The target is the Pcc1-like subunit of the KEOPS complex from Acidianus. Its site is a largely helical surface with a leucine-rich patch, a second hydrophobic area and nearby acidic side chains. The binder is a 124-residue nanobody, numbered sequentially rather than by an antibody scheme. All structures and binding outcomes here are computed estimates that have not been tested experimentally.

Target sequence: MKANIKIVADSYYAKEIVESMKIDNVDIPKGMDIKMSYTKNQIIVELSIEVTSSKSILTLRNTADEILEQITLLNNLLQKKDR

Starting nanobody: QVQLQESGGGLVQAGGSLRLSCATSTHLSSLYGVAWFRQAPGKEREFVAVLIWAVDGADYANSVKNRFTISRDNAKNTVYLQMNSLKPEDTAVYYCAAGKSFGFGRRTERYANWGQGTQVTVSS

Structure prediction before any mutation:
């Protein structure tokens, strides 16, 4: 059984954020899959995890929160550099 | 595996300055970021600052904003923490840590590689 989260975030810096996060280098938690992509102005993140316990759901939520926090931080830093 | 070594700690009077160094065994550009944490006796490690490579940007804990500055020297594979206007509550062992992917910001459990620490003592 799999649980899924999809994140869609608006950003002028979508390409830069996705490339800078180096998702291919991530030590992915067991049973989890993470896909990250972008359009001109959107970041798209798809996470899934094989549910083996209640810890699986916490892991999925915590990973999604970390990704969103990092997207927000990077977006703010890139905005500052443009000013 | 990345080896990290802190240096530059010591005893300083309140209001003083110190610069900490974190030497890494690898090119800094192969990392997502390098962070500084600190641990006072009886307390958990707390976030101080992080430098994120790809955007050349820094984030700071509120308690050190405008007093501490994180920077880098890529030629020396070294990250610095400039600490100004030091206070007795800044007394701690300071650690640097490195990460290779996203999720390396304020959370200690996401850092796989840690230095041994350097003691900073701020006297009143």
């Amino acid at each position: 059984m799999k649980a899924n989260i999809k994140i869609v975030a608006d950003s002028y810096y979508a390409k830069e954020i996705v490339e800078s996060m180096k998702i291919d280098n991530v030590d992915i938690p067991k049973g989890m899959d993470i896909k990250m992509s972008y359009t001109k102005n959107q970041i798209i993140v798809e996470l899934s995890i094989e549910v083996t316990s209640s810890k699986s759901i916490l892991t999925l939520r915590n990973t999604a929160d970390e990704i969103l926090e990092q997207i927000t931080l990077l977006n703010n830093l890139l905005q500052k550099k443009d000013r | 595996q990345v080896q990290l070594q802190e240096s530059g700690g010591g005893l300083v009077q309140a209001g003083g300055s110190l610069r900490l160094s974190c030497a890494t065994s690898t090119h800094l550009s192969s990392l997502y970021g390098v962070a500084w944490f600190r641990q006072a006796p009886g307390k958990e490690r707390e976030f101080v600052a992080v430098l994120i490579w790809a955007v050349d940007g820094a984030d700071y804990a509120n308690s050190v904003k405008n007093r501490f500055t994180i920077s880098r020297d890529n030629a020396k594979n070294t990250v610095y923490l400039q600490m100004n206007s030091l206070k007795p509550e800044d007394t701690a062992v300071y650690y640097c840590a490195a990460g290779k992917s996203f999720g390396f910001g304020r959370r200690t459990e996401r850092y796989a590689n840690w230095g041994q620490g350097t003691q900073v003592t701020v006297s009143s």

Each design mutates the incumbent, the best binder so far, which is initially the starting nanobody. Mutations always refer to the binder.

What happens to binding when the binder carries S29→F + S30→V?

Result: Binding probably deteriorates sharply. Both CDR1 serines only graze target K22, and with hydrophobic replacements the model finds no reliable binding position. Such marginal contacts do not explain so large a loss.

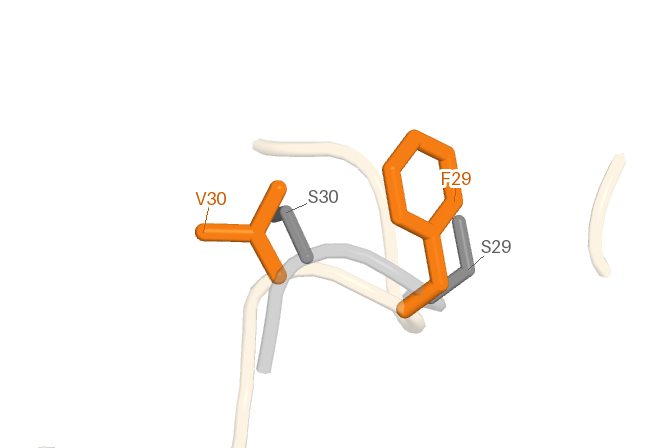
S29→F + S30→V, with old side chains gray and new ones orange; target residues, blue in close-ups, are too distant to appear here. Only one of the repeated predictions is pictured each time, with dashes for its possible hydrogen bonds; the text follows the consensus of the predictions, so the two can differ.

Could S30→D + Y32→Q + V55→M + F102→I weaken the interaction?

Result: Yes, it likely does, and the pose becomes uncertain. In the incumbent, Y32 hydrogen-bonds to target Q70, V55 in CDR2 rests on the leucine patch, and F102 in CDR3 nestles among target M21, I23, V26, I34 and I67. Losing the aromatic rings may matter, but no mutation is isolated.

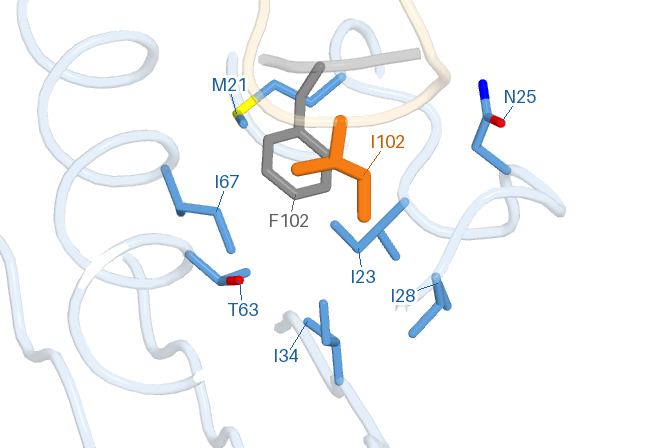
F102→I near target M21, I23, I34 and I67.

What happens to affinity when S30→I + F102→W + F104→E + R110→D is introduced?

Result: Predicted affinity falls steeply, with no dependable pose. Binder R110 forms a salt bridge with target E66, which aspartate would tend to repel. Tryptophan may also be too bulky for the space F102 fills.

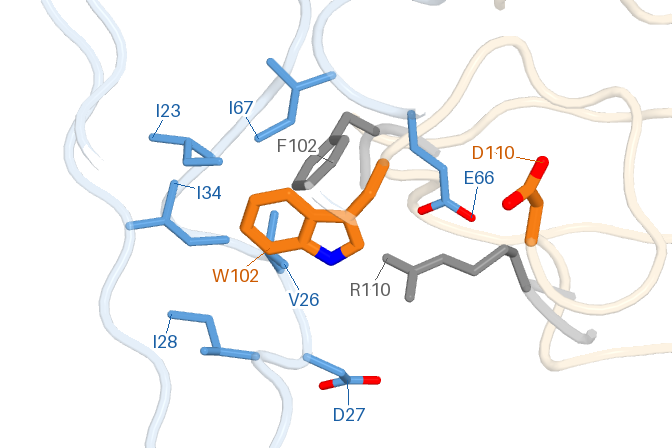
F102→W and R110→D, overlaid on the earlier pose, near target I23, V26, E66 and I67.

Would swapping the incumbent for the V55→S + R107→Q variant improve our hit?

Result: No, a large setback is predicted, and the binder cannot be placed with confidence. Serine offers little to target L74, L77 and L78, which valine contacts. Glutamine cannot reproduce the salt bridges from R107 in CDR3 to target E66 and E69. Either loss could contribute.

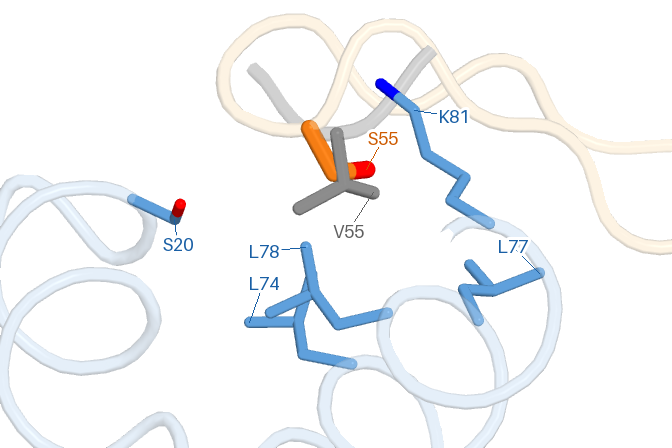
V55→S near target L74, L77, L78 and K81.

Does the G57→R + R107→Y change make this a weaker binder?

Result: Yes, weaker by prediction, with an unresolved pose. Tyrosine also removes the charge that pairs with target E66 and E69. Arginine, meanwhile, puts a long charged side chain where CDR2 glycine skims target L77.

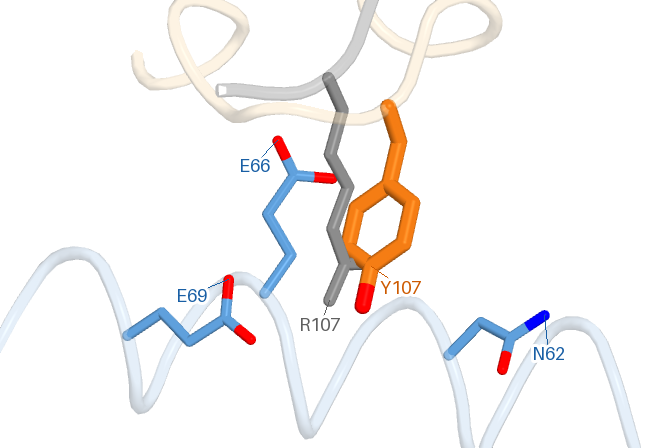
R107→Y near target N62, E66 and E69.

Does L31→Q + Y32→S + V55→K + K100→W reduce binding?

Result: Yes, it is expected to, and no trustworthy pose emerges. Binder L31 and K100 are peripheral. Likelier causes are serine giving up the contacts of Y32 with target M21 and Q70, and lysine bringing charge to the leucine patch beside target K81.

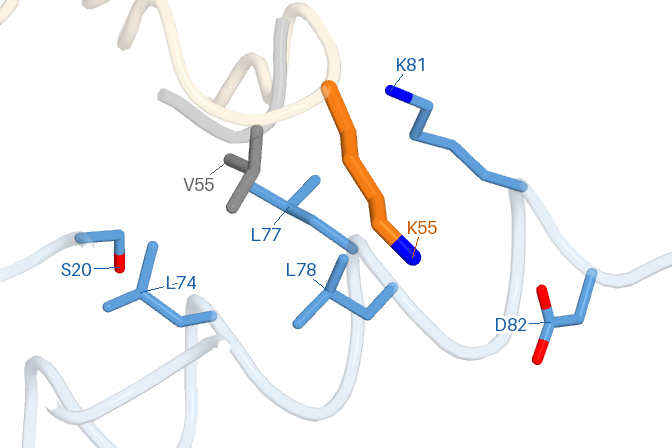
V55→K, overlaid on the earlier pose, near target L74, L77, L78 and K81.

What happens to binding when the binder carries G57→F + R110→N?

Result: Binding probably deteriorates greatly, and the placement is unreliable. Neutral asparagine cannot keep the salt bridge to target E66, while phenylalanine may crowd the approach to target L77. The starting nanobody remains the incumbent.

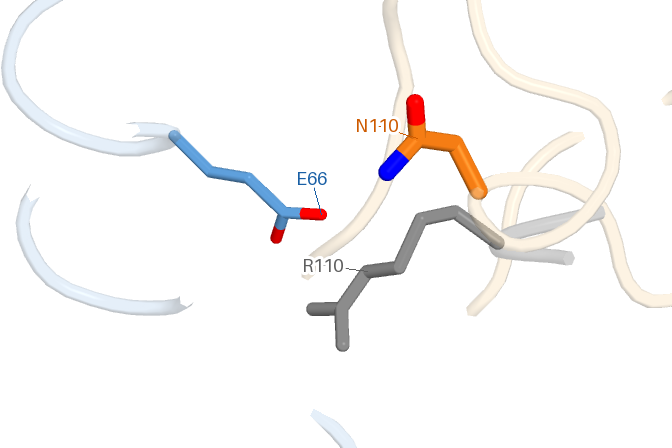
R110→N, overlaid on the earlier pose, near target E66.

Could W53→L + V55→I weaken the interaction?

Result: Unlikely; it should strengthen it, and this design becomes the incumbent. Like valine, I55 contacts target L74, L77 and L78 and keeps a backbone hydrogen bond with target K81. Its extra carbon may fill the patch better. Neither residue at binder position 53 makes a lasting target contact, though an indirect effect through CDR2 shape is possible.

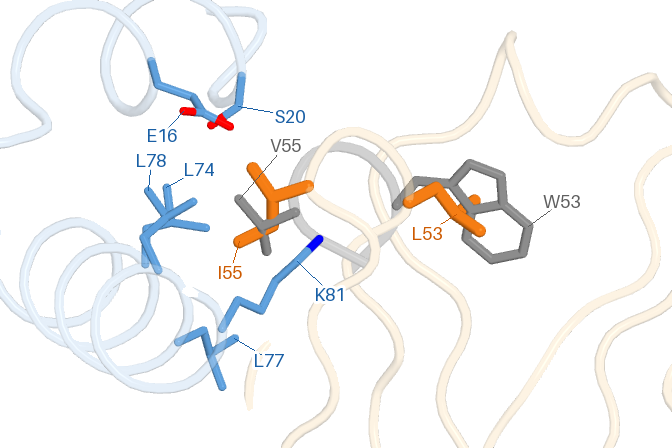
W53→L + V55→I near target S20, L74, L77, L78 and K81.

What happens to affinity when K100→L + F102→L is introduced?

Result: Predicted affinity falls. In the incumbent, F102 reaches target M21, I23, V26, E66, I67 and Q70, whereas leucine retains only V26 and I67, suggesting an underfilled pocket. Binder position 100 loses its faint contacts, and F104 moving against target Q70 does not make up the difference.

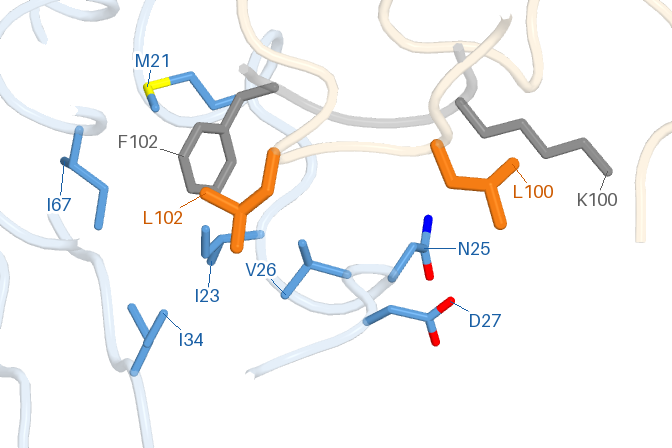
K100→L + F102→L near target M21, I23, V26 and I67.

Would swapping the incumbent for the G57→P + G103→N variant improve our hit?

Result: No, a setback is expected. Proline gains contact with target L77, but binder I55 loses its own, and N103 lacks glycine's light touch on target Q70. Replacing flexible glycines may disturb the shape of either loop.

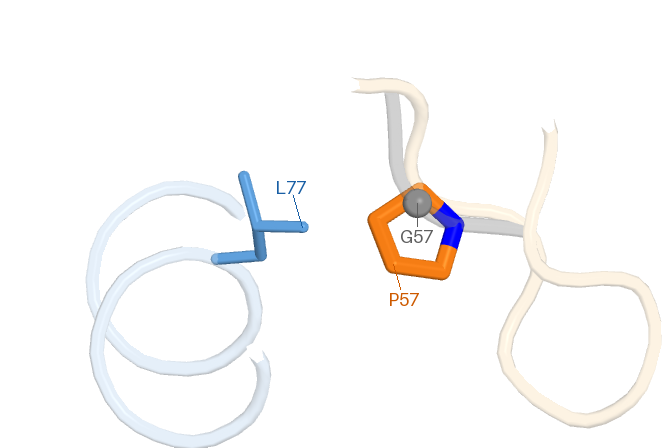
G57→P near target L77.

Might the S29→W + D59→L change make this a weaker binder?

Result: Yes, a weaker one is predicted. W29 gains a backbone hydrogen bond with target K22, and L59 in CDR2 lies against target L73 just as aspartate does. These contacts leave the decline unexplained.

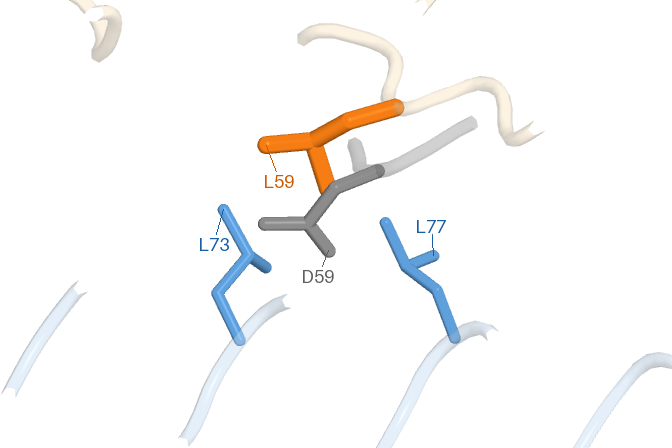
D59→L near target L73 and L77.

Does G57→L + R110→V reduce binding?

Result: Yes, modeled binding drops. L57 spreads across target L77, L78 and K81, but binder I55 loses its hydrogen bond with K81, and V110 abandons the salt bridge to target E66. The added packing apparently cannot repay these polar losses.

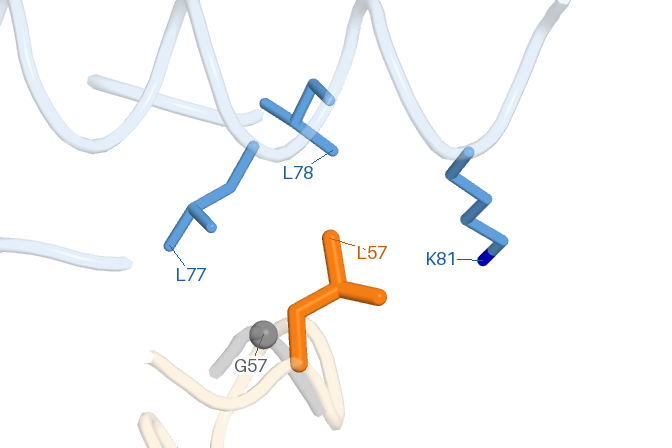
G57→L near target L77, L78 and K81.

What happens to binding when the binder carries A54→M + A58→N?

Result: Binding probably deteriorates markedly, with no convincing pose. In CDR2, A54 sits against target S20, while A58 brushes target L77 and K80. Larger side chains may not fit, particularly at the closer contact.

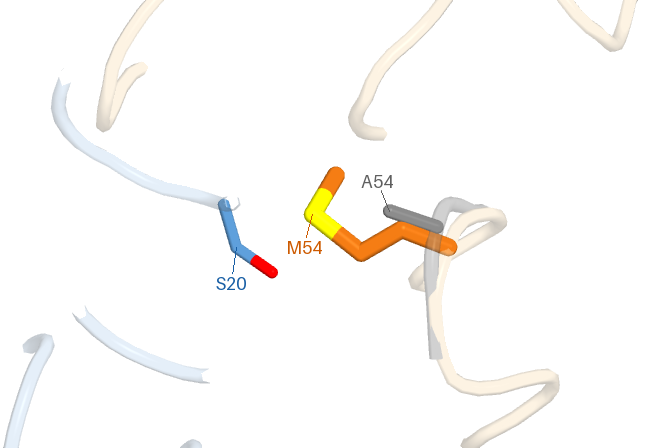
A54→M near target S20.

Could A58→G + K100→R weaken the interaction?

Result: Unlikely; it should stay similar, so the incumbent is kept. G58 still grazes target L77, and R100 keeps both the positive charge and a faint contact with target K22. Modest changes at the rim seem to be tolerated.

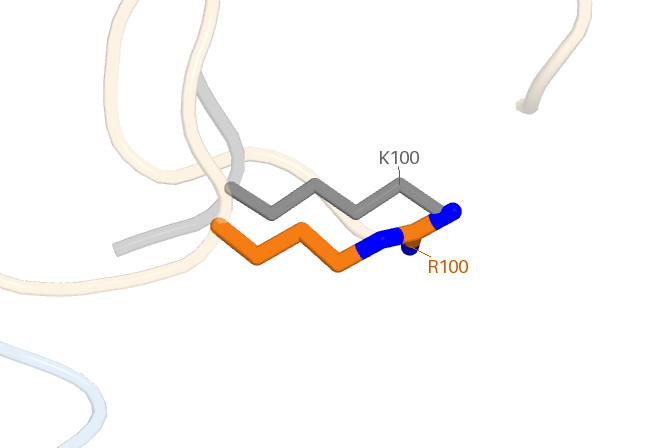
K100→R, with no target residue close enough to be drawn.

What happens to affinity when S101→D + F102→L is introduced?

Result: Affinity is predicted to fall. Binder S101 hydrogen-bonds to the backbone of target N25; aspartate loses that bond and brings negative charge near target D27. L102 gains a backbone hydrogen bond with target Q70 but keeps only target V26 as a packing partner, and binder Y32 lets go of Q70. Leucine again seems a poor substitute for the ring.

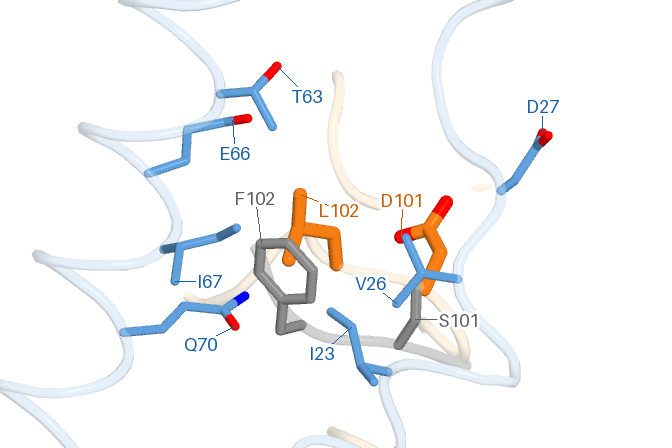
S101→D + F102→L near target V26, D27, I67 and Q70.

Would swapping the incumbent for the K100→N + F104→V + E109→R + Y111→N variant improve our hit?

Result: Yes, a large improvement is predicted, making this reworked CDR3 the incumbent. E109 has no stable target contact, whereas R109 lies against target E66 and forms a salt bridge with target E69. N100 meets target V26, V104 makes a backbone hydrogen bond with target Q70, and N111 just reaches target D27. Binder S101 also bonds to the backbone of target M21, while Y32 and F102 slip off that residue. The charge reversal suits the acidic surface, but its share of the gain is unknown.

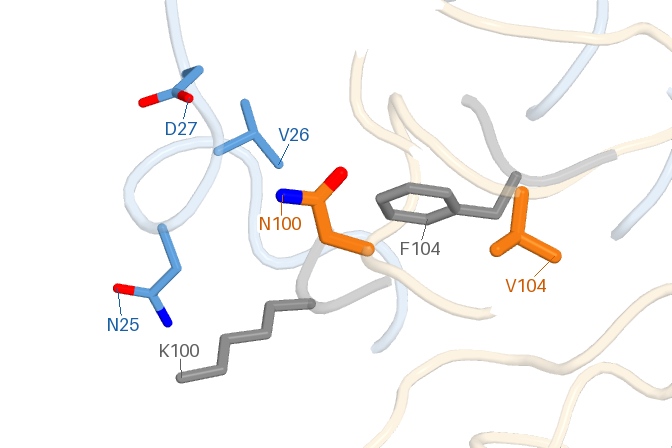
K100→N and F104→V near target N25, V26 and D27.

Does the D59→V + N111→H change make this a weaker binder?

Result: Yes, much weaker by prediction, and the pose is in doubt. Binder D59 rests against target L73 and L77, while N111 is peripheral. Valine might seem a natural partner for leucines, so the contacts offer no clear explanation.

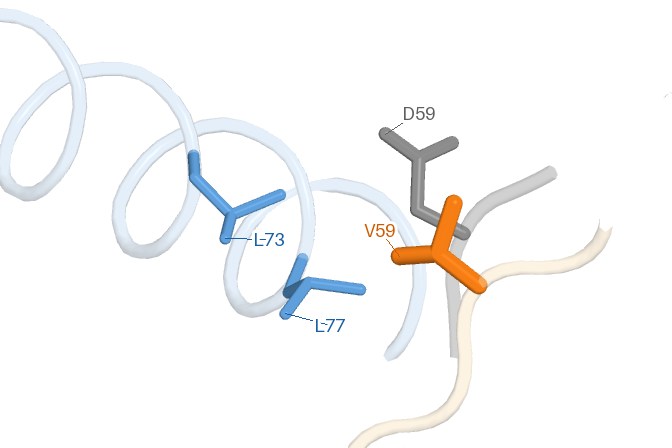
D59→V near target L73 and L77.

Does Y32→M + G57→A reduce binding?

Result: No, predicted binding increases, and the incumbent takes both mutations. Position 32 trades target S20 and Q70, including a hydrogen bond, for hydrophobic contact with target M21 and L74. A57 settles against target L77 and K81, and binder F102 regains M21, although A58 loses a backbone hydrogen bond with target K80. Flexible methionine and a small methyl group plausibly add packing without crowding.

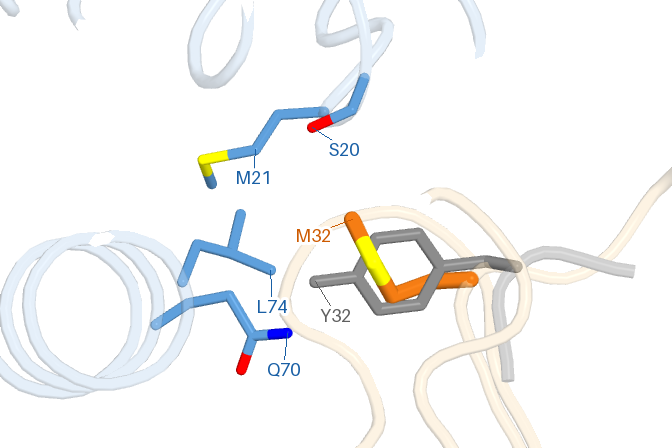
Y32→M near target S20, M21, Q70 and L74.

What happens to binding when the binder carries D59→N + F102→Y?

Result: Binding probably deteriorates severely. Tyrosine keeps much of the pocket but loses target M21, V26 and Q70, perhaps because its hydroxyl fits poorly. Position 59 shifts from target L77 to L73, and binder S101 loses a backbone hydrogen bond with target Q70. Either mutation could be responsible.

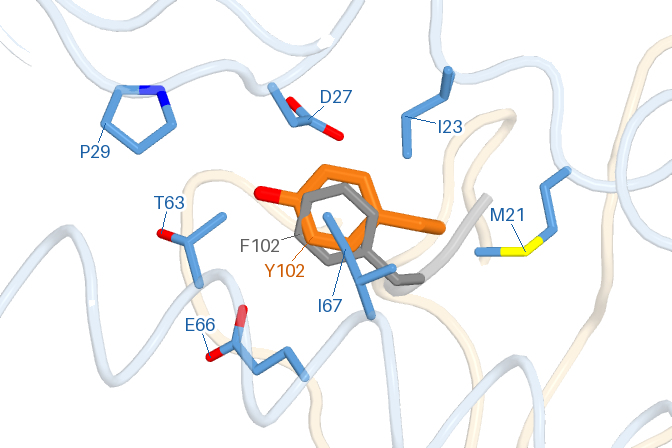
F102→Y near target M21, I23, T63, E66 and I67.

The best design overall therefore carries Y32→M + W53→L + V55→I + G57→A + K100→N + F104→V + E109→R + Y111→N. Its interface is confidently modeled, and it is predicted to bind far better than the starting nanobody.

Final nanobody: QVQLQESGGGLVQAGGSLRLSCATSTHLSSLMGVAWFRQAPGKEREFVAVLILAIDAADYANSVKNRFTISRDNAKNTVYLQMNSLKPEDTAVYYCAAGNSFGVGRRTRRNANWGQGTQVTVSS

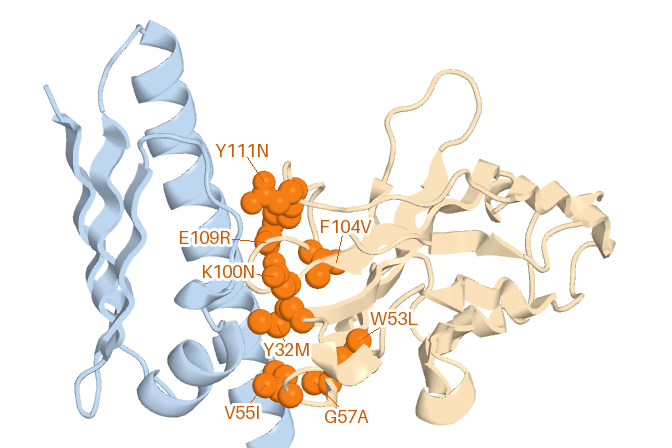
The final complex, with the target pale blue, the binder pale orange and side chains that differ from the start as orange spheres.

The predictions favor a binder that covers both hydrophobic areas and complements the acidic side chains, though grouped mutations leave individual contributions uncertain. F102 fills the pocket lined by target M21, I23, V26, I34 and I67, and every design replacing it with a smaller, larger or more polar residue fares worse. Around target L73, L74, L77 and L78, the preference is for aliphatic side chains of suitable size: I52, I55, a small A57 and a flexible M32 reaching across to target M21. Arginines at binder positions 107, 109 and 110 pair with target E66 and E69, while S101 and V104 make backbone hydrogen bonds with target Q70.

The predictions argue against removing those positive charges, placing an acid at binder position 101 near target D27, putting polar residues at 55, or adding bulk at 54 or 57. They also favor keeping D59, for reasons the contacts do not reveal.